Mutating a nanobody against meromycolate extension acyl carrier protein

The target is meromycolate extension acyl carrier protein from Alphaproteobacteria: MTREAIFNDLNEIFADVLDLGDLSLTEATIADDVEEWDSLSHIRLVVSIEQHYGFKFTTAEIEALKSVGDLVDCIQKKTG

The starting nanobody, numbered sequentially and not by an antibody scheme: EVQLVESGGGLVQAGGSLRLSCVASGITLEGNIGAWYRQPPGNERDWVATIYRDYTVYADSVKGRFTVSRDNAKNTLYLQMNSLEPEDTATYYCWDDRHKIWGQGTLVTVSS

This is the structural model for those sequences.
């Protein structure tokens, strides 16, 4: 999948999981940039992404996700 | 009927250990986000720990002292609490994020 397509999906997923209106994610977006993105919602986002794309993150992948760019990289790799 | 039941609380001396259990009935914990919270007397309910499959994360105040785990065969969530301090005194609750349910809580009292 293209990075653009993944970003479009993630904007919707993040908005839904975090109960936000509009959200415009960038490669550099991290949890500190989004107040609603905390330790619990991080896991909720992971679960929603797994359900959307039909794959499972490993524990190591979950721990390594620091930015939206990291997340997009991982999704591209796993959807291939 | 869907419920979570916590147990294992009690009175313990500072520096001691306790293991809390949260047995689920009517739902399966495997594959769900599970969590422990605690409510100190007269205070708000605070997040303690979260588990999703093998991924675990802890509040800074308990990191290194508490361990969350799950036994899928027993449909049970655990919280191992070591090096307990009086400030750990609280009612401890388990939470299942998929079904949005709490247990009834188990009281932990840590004396000096």

All structures and outcomes here are computed predictions, and none has been tested experimentally.

Round 1. Relative to the starting sequence, R to W at position 53 with Y to N at position 55 is predicted to strongly disfavor complex formation. Both sit in the binder's CDR2 loop. R53 forms a salt bridge with target E50, hydrogen bonds to the backbone of target F57 and lies against the like-charged target K56. Binder Y55 rests on target I43, T59, I62 and E63. The mutant cannot be placed reliably, so blaming the lost charge or the lost tyrosine ring is only inference.

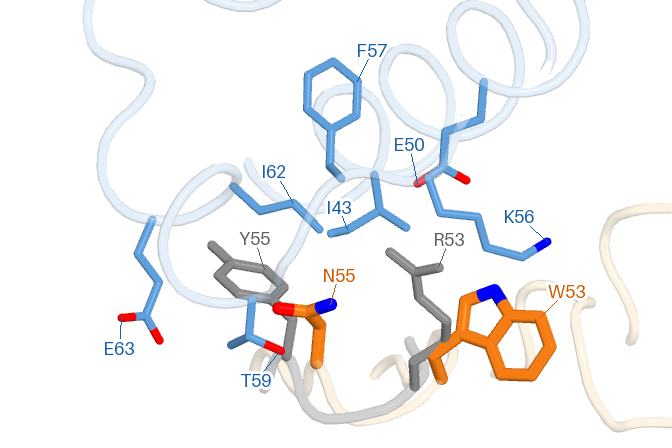
R to W at position 53 and Y to N at position 55, with old side chains gray, new ones orange and target residues, including E50, K56 and I62, blue. In every panel, a dashed line is a polar contact in that particular model; some don't hold up in repeat predictions, and the text doesn't count them.

Round 2. Binding is modelled for I to V at position 33 with Y to D at position 55, and it suffers badly. Binder I33, in CDR1, touches I43, R44 and V47 on a target helix. There is no dependable model of the new complex, but valine has less reach, and aspartate would bring a negative charge toward target E63.

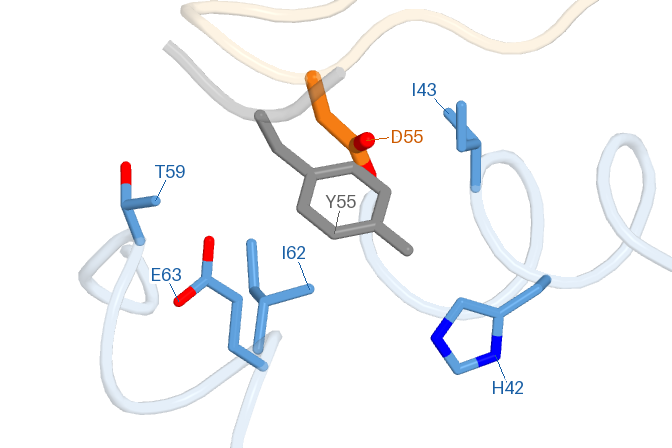
Y to D at position 55, with target I43, T59, I62 and E63.

Round 3. T to S at position 50 with Y to F at position 55: essentially no change in predicted binding. At binder position 50, in CDR2, either residue only grazes target L40. Binder F55 keeps target T59 and I62 but lets go of I43 and E63, which suggests that the tyrosine hydroxyl is dispensable here. The starting design remains the parent sequence, the one on which new mutations are made.

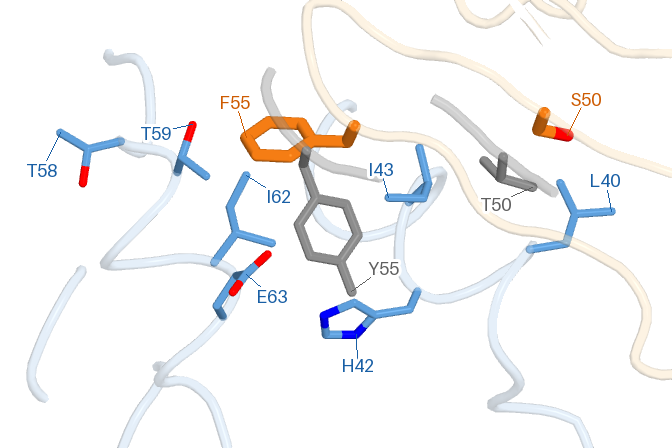
T to S at position 50 and Y to F at position 55, with target L40, T59 and I62.

Round 4. The thing to know about R to Y at position 53 with D to W at position 97 is that the pair greatly weakens the predicted interaction. Binder D97, in CDR3, pairs with target R44, much as binder R53 pairs with target E50. Neutral aromatic side chains cannot make these salt bridges, a plausible cause, though the mutant's placement is too uncertain to tell.

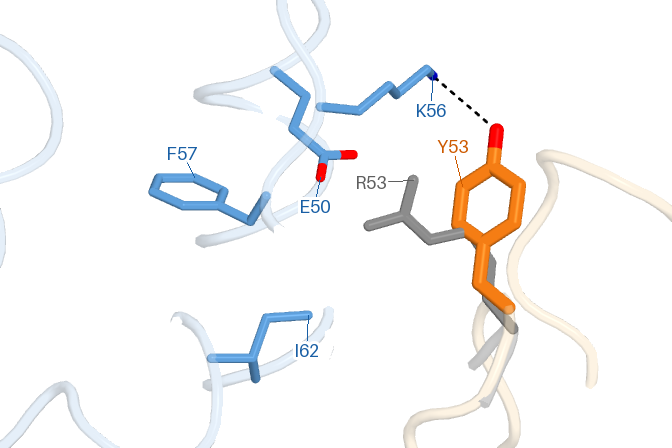
R to Y at position 53, with target E50, K56 and F57.

Round 5. Summary for Y to K at position 52 with D to Q at position 97: a large predicted setback. Binder Y52, in CDR2, covers target I43, V47 and I62 and hydrogen bonds to target E50. No trustworthy arrangement emerges for the mutant. Presumably lysine is a poor match for that largely nonpolar patch, while glutamine lacks the charge that complements target R44.

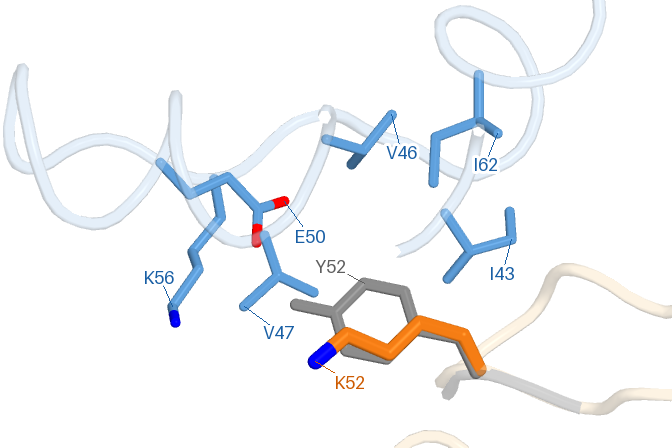
Y to K at position 52, laid onto the earlier design's pose, with target I43, V47, E50 and I62.

Round 6. Owing to T to I at position 50 with H to K at position 99, the modelled complex strengthens greatly. Where threonine only brushed target L40, binder I50 settles against target S39, L40 and I43. Binder position 99, in CDR3, has no lasting contact before or after. Added hydrophobic packing is the likelier explanation, although the mutations are not tested separately. Both enter the parent sequence.

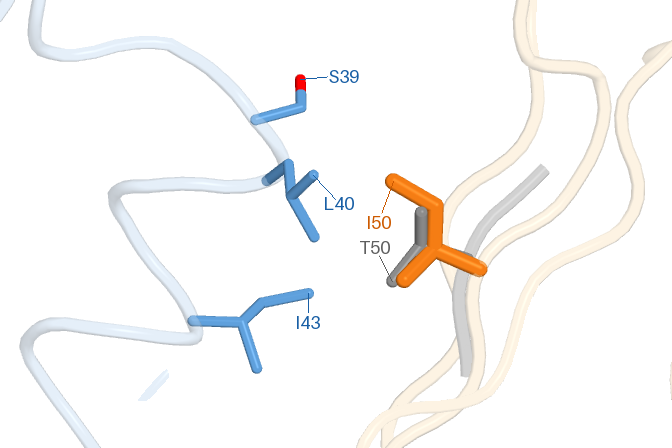
T to I at position 50, with target S39, L40 and I43.

Round 7. Relative to the parent sequence, Y to V at position 52 with D to G at position 54 is expected to strongly disfavor complex formation. Of the tyrosine's partners, binder V52 keeps only target I43, and binder G54 gives up a faint touch on target T59. A new contact between binder V57 and target I43 does not compensate. Valine may be too short for this patch, and glycine may loosen CDR2.

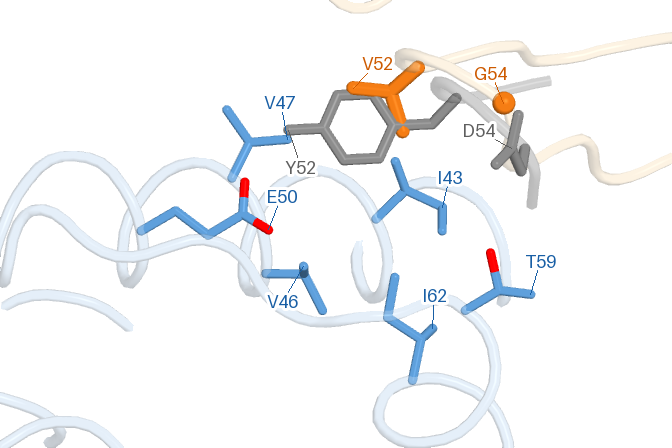
Y to V at position 52 and D to G at position 54, with target I43, V47, E50 and T59.

Round 8. Binding is computed for I to L at position 50 with R to P at position 53, and it drops sharply. The model cannot settle on a complex. Leucine is still hydrophobic, though differently branched, whereas proline removes the charge facing target E50 and constrains the loop backbone. Proline is the more natural suspect, but leucine is not cleared.

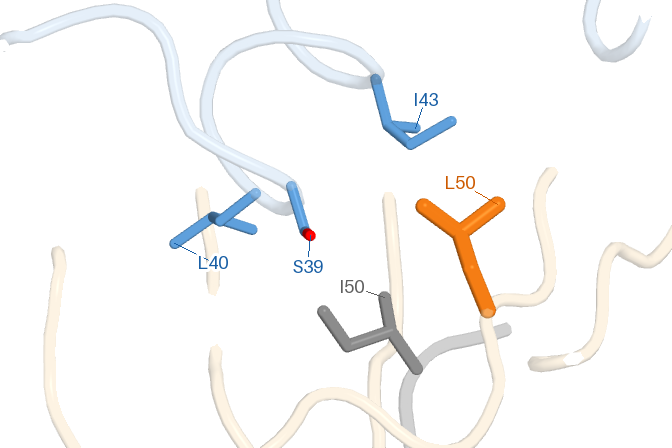
I to L at position 50, with target S39, L40 and I43.

Round 9. T to K at position 56 with R to N at position 98: a better predicted binder. Neither binder position, in CDR2 and CDR3 respectively, touches the target consistently before or after, so the contacts do not explain the gain. Both mutations join the parent sequence.

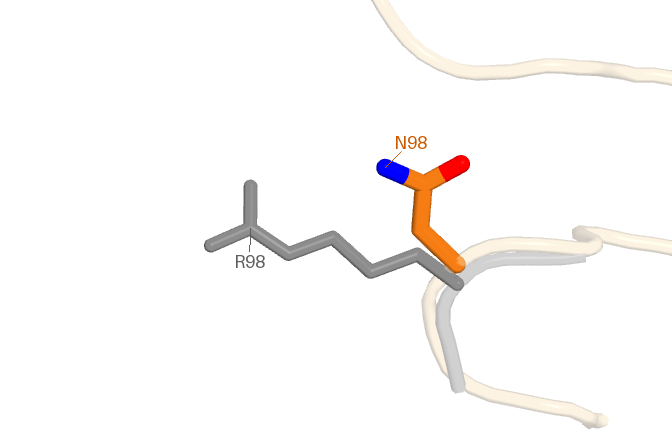
R to N at position 98, with no target residue close enough to draw.

Round 10. The thing to know about Y to W at position 55 with D to N at position 97 is that the modelled interaction becomes much weaker. Binder W55 keeps target T59 and I62, reaches V46 and hydrogen bonds to T59, but loses I43 and E63. Binder N97 still lies against target R44, with a hydrogen bond replacing the salt bridge, and binder I50 slips off target S39. The bulkier ring, the missing charge or both could be responsible.

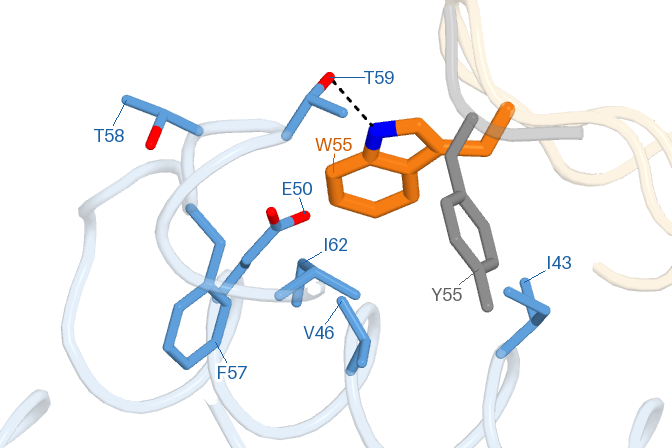
Y to W at position 55, with target V46, T59 and I62.

Round 11. Summary for I to T at position 50 with D to H at position 97: a major setback in predicted binding. Binder T50 holds target L40 and I43 but loses S39, and binder H97 trades the salt bridge to target R44 for a hydrogen bond. Among other shifts, binder W47 gains target L40 and binder R53 stops packing against target K56. Less nonpolar bulk and weaker charge pairing may both contribute.

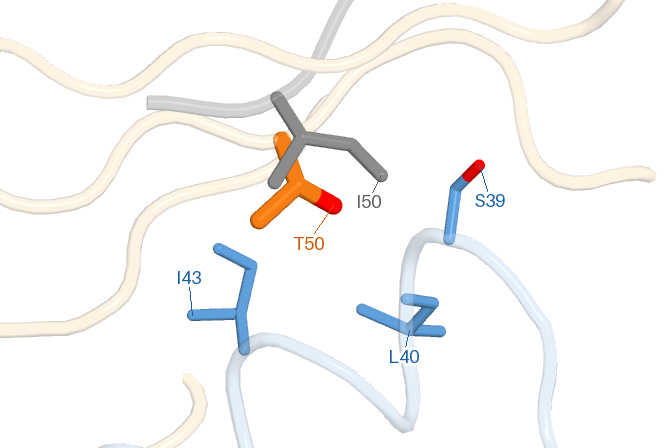
I to T at position 50, with target S39, L40 and I43.

Round 12. With I to D at position 50 and Y to L at position 55, the predicted complex weakens severely. No reliable structure is available to inspect. Aspartate would be costly to bury against target L40 and I43, since it must shed water without gaining a charged partner, and leucine lacks the flat ring that lay across target T59 and I62.

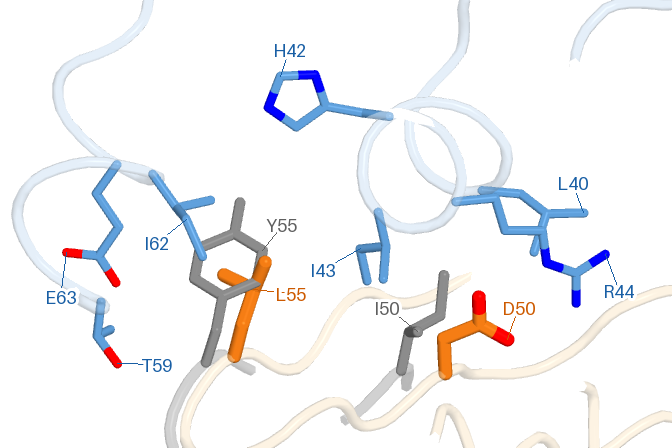
I to D at position 50 and Y to L at position 55, with target L40, I43, T59 and I62.

Round 13. Relative to the parent sequence, I to V at position 33 with K to Y at position 100 is predicted to disfavor complex formation heavily. Binder V33 retains target I43 but no longer reaches R44 or V47. In CDR3, binder Y100 replaces a like-charge approach to target R44 with a hydrogen bond, while binder D97 loses its packing on that arginine. Relieving a repulsion looks attractive, but the lost packing may outweigh it.

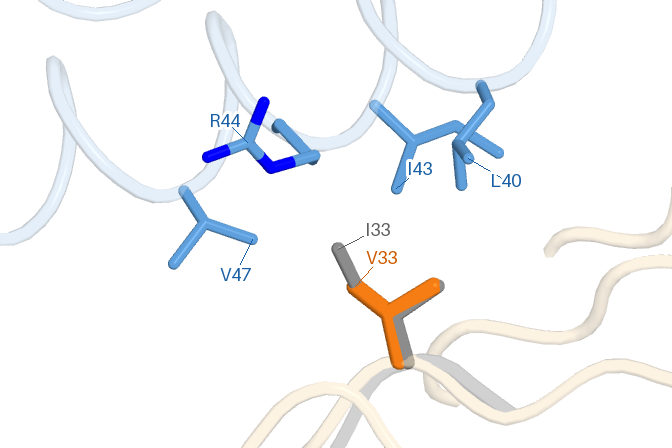
I to V at position 33, with target I43, R44 and V47.

Round 14. Binding is modelled for I to N at position 50 with R to E at position 53, and it is badly hurt. Binder N50 contacts only target I43. Binder E53 finds a salt bridge with target K56 but gives up the links to target E50 and F57, and binder D97 again loses packing on target R44. The new charge pair apparently cannot repay these combined losses.

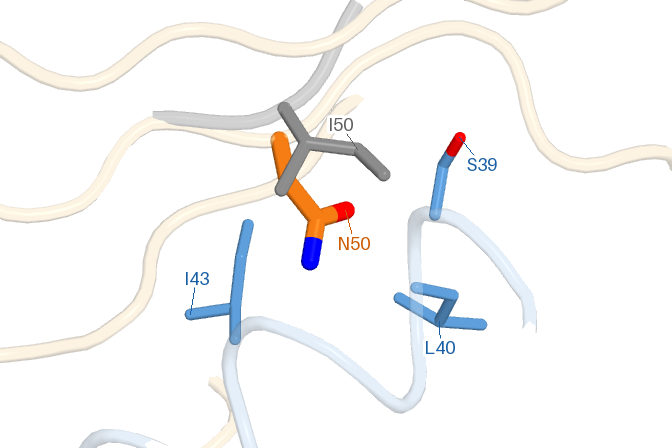
I to N at position 50, with target S39, L40 and I43.

Round 15. Y to L at position 52 with D to R at position 97: a far worse predicted binder. Binder L52 stays on target I43 and V47 but loses E50 and I62, and binder I50 leaves target S39. Binder R97 puts a positive charge beside target R44, turning an attraction into a likely repulsion. This round alone cannot divide the blame.

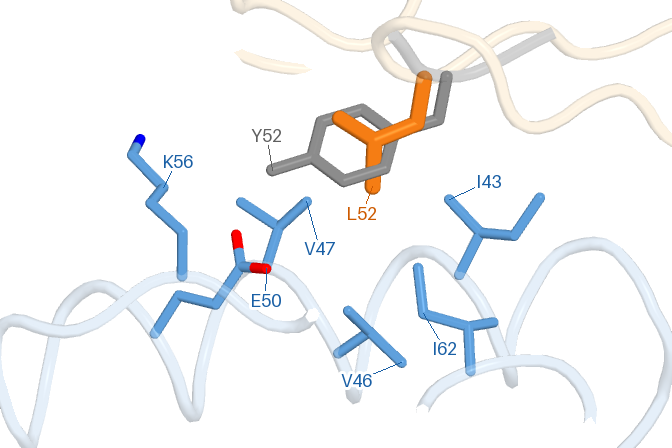
Y to L at position 52, with target I43, V47, E50 and I62.

Round 16. The thing to know about G to N at position 34 with Y to L at position 52 is that the pair strengthens the predicted interaction. Binder L52 again covers target I43 and V47, while binder position 34, in CDR1, makes no stable contact either way. Binder I50 loses target S39, and binder D97 loses packing on target R44 but keeps the salt bridge. These contacts do not account for the gain. Since the same leucine is tolerated here, the charge reversal probably drove the loss in round 15, unless binder N34 is compensating for the leucine. Both mutations pass into the parent sequence.

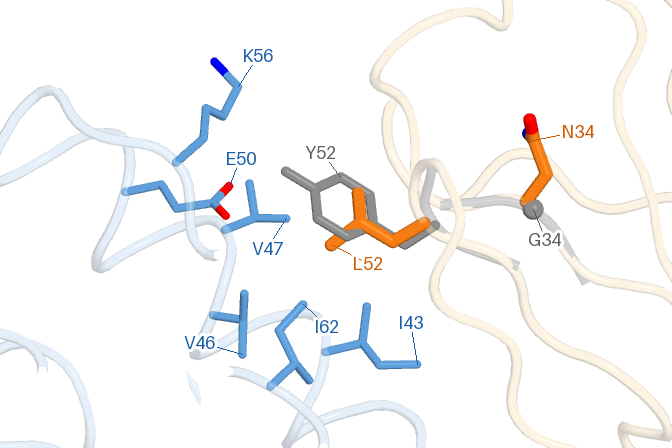
G to N at position 34 and Y to L at position 52, with target I43, V47 and E50.

Round 17. Summary for L to H at position 52 with R to N at position 53: a large computed setback. Binder H52 keeps target I43 and V47, but binder N53 holds none of the arginine's contacts with target E50, K56 and F57. That loss is the likelier cause, and the packing that binder D97 regains on target R44 does not offset it.

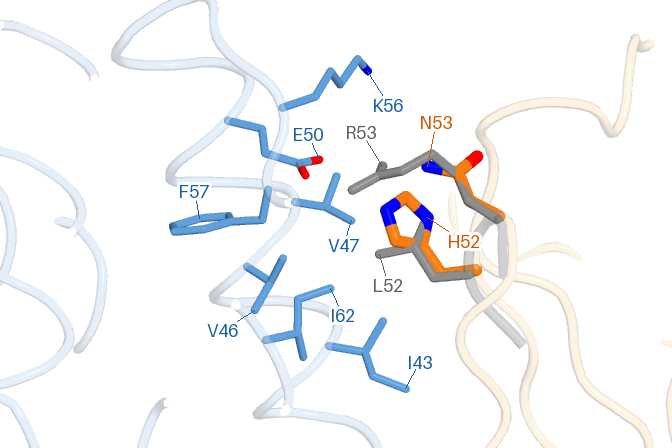
L to H at position 52 and R to N at position 53, with target I43, V47, E50, K56 and F57.

Round 18. Owing to I to T at position 50 with V to T at position 57, the modelled complex weakens greatly. Binder T50 keeps target I43 but loses L40. Binder position 57, in CDR2, only skims target S39 and I43 with either residue. The visible change points to the isoleucine, though both mutations make this surface more polar.

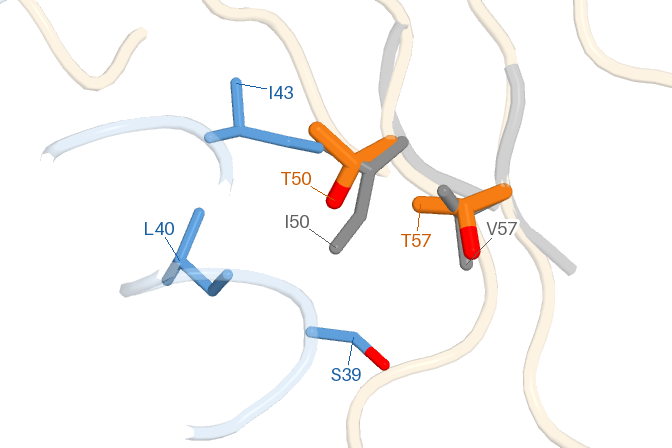
I to T at position 50 and V to T at position 57, with target S39, L40 and I43.

Round 19. Relative to the parent sequence, I to R at position 50 with Y to D at position 55 is expected to strongly disfavor complex formation. The mutant's position on the target is unresolved. Arginine would crowd a charge against target L40 and I43, and aspartate would replace an aromatic ring with an acid near target I62 and E63, so either could be at fault.

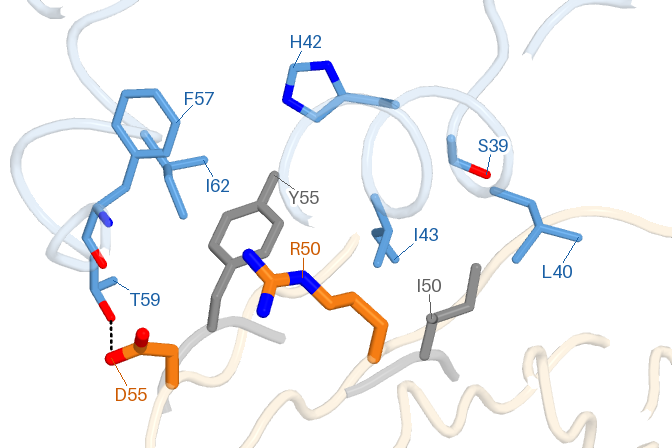
I to R at position 50 and Y to D at position 55, with target L40, I43, T59 and I62.

The best design overall comes from round 16: EVQLVESGGGLVQAGGSLRLSCVASGITLEGNINAWYRQPPGNERDWVAIILRDYKVYADSVKGRFTVSRDNAKNTLYLQMNSLEPEDTATYYCWDDNKKIWGQGTLVTVSS

It carries G to N at position 34, T to I at position 50, Y to L at position 52, T to K at position 56, R to N at position 98 and H to K at position 99. It is predicted to bind far better than the starting nanobody, and its interface is modelled with confidence.

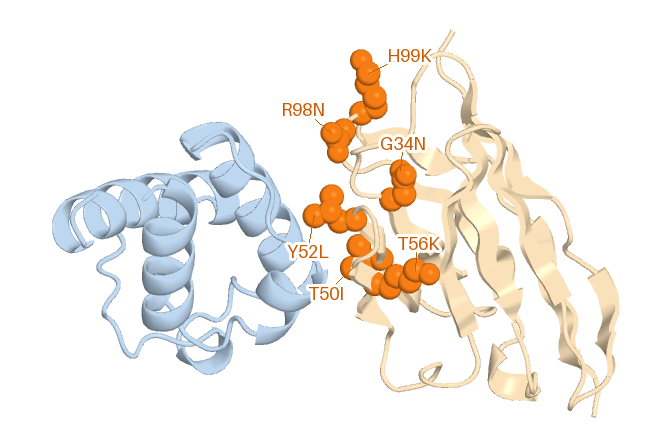
The whole final complex, with the target pale blue, the binder pale orange and the side chains that differ from the start as orange spheres.

For this target, the predictions favor nonpolar cover over the helix bearing L40, I43 and V47. Binder I33, I50 and L52 provide it, with framework W47 against target S39. Tyrosine also serves at position 52, but its hydrogen bond to target E50 appears optional. Binder position 55 suits tyrosine, or phenylalanine in the one background tested, lying across target T59 and I62. Around that core, the predictions favor complementary charges: binder R53 for target E50 and the F57 backbone, and binder D97 for target R44. Binder N34, K56, N98 and K99 accompany predicted gains without steady contacts to explain them.

Because the mutations come in pairs, the cautions for individual positions are inferences. The predictions argue against charged or polar replacements for binder I50, valine at 33 or 52, lysine at 52, and tryptophan or a nonaromatic residue at 55. They also favor leaving the salt bridges alone, since every variant that replaces binder R53 or D97 is predicted to bind far worse.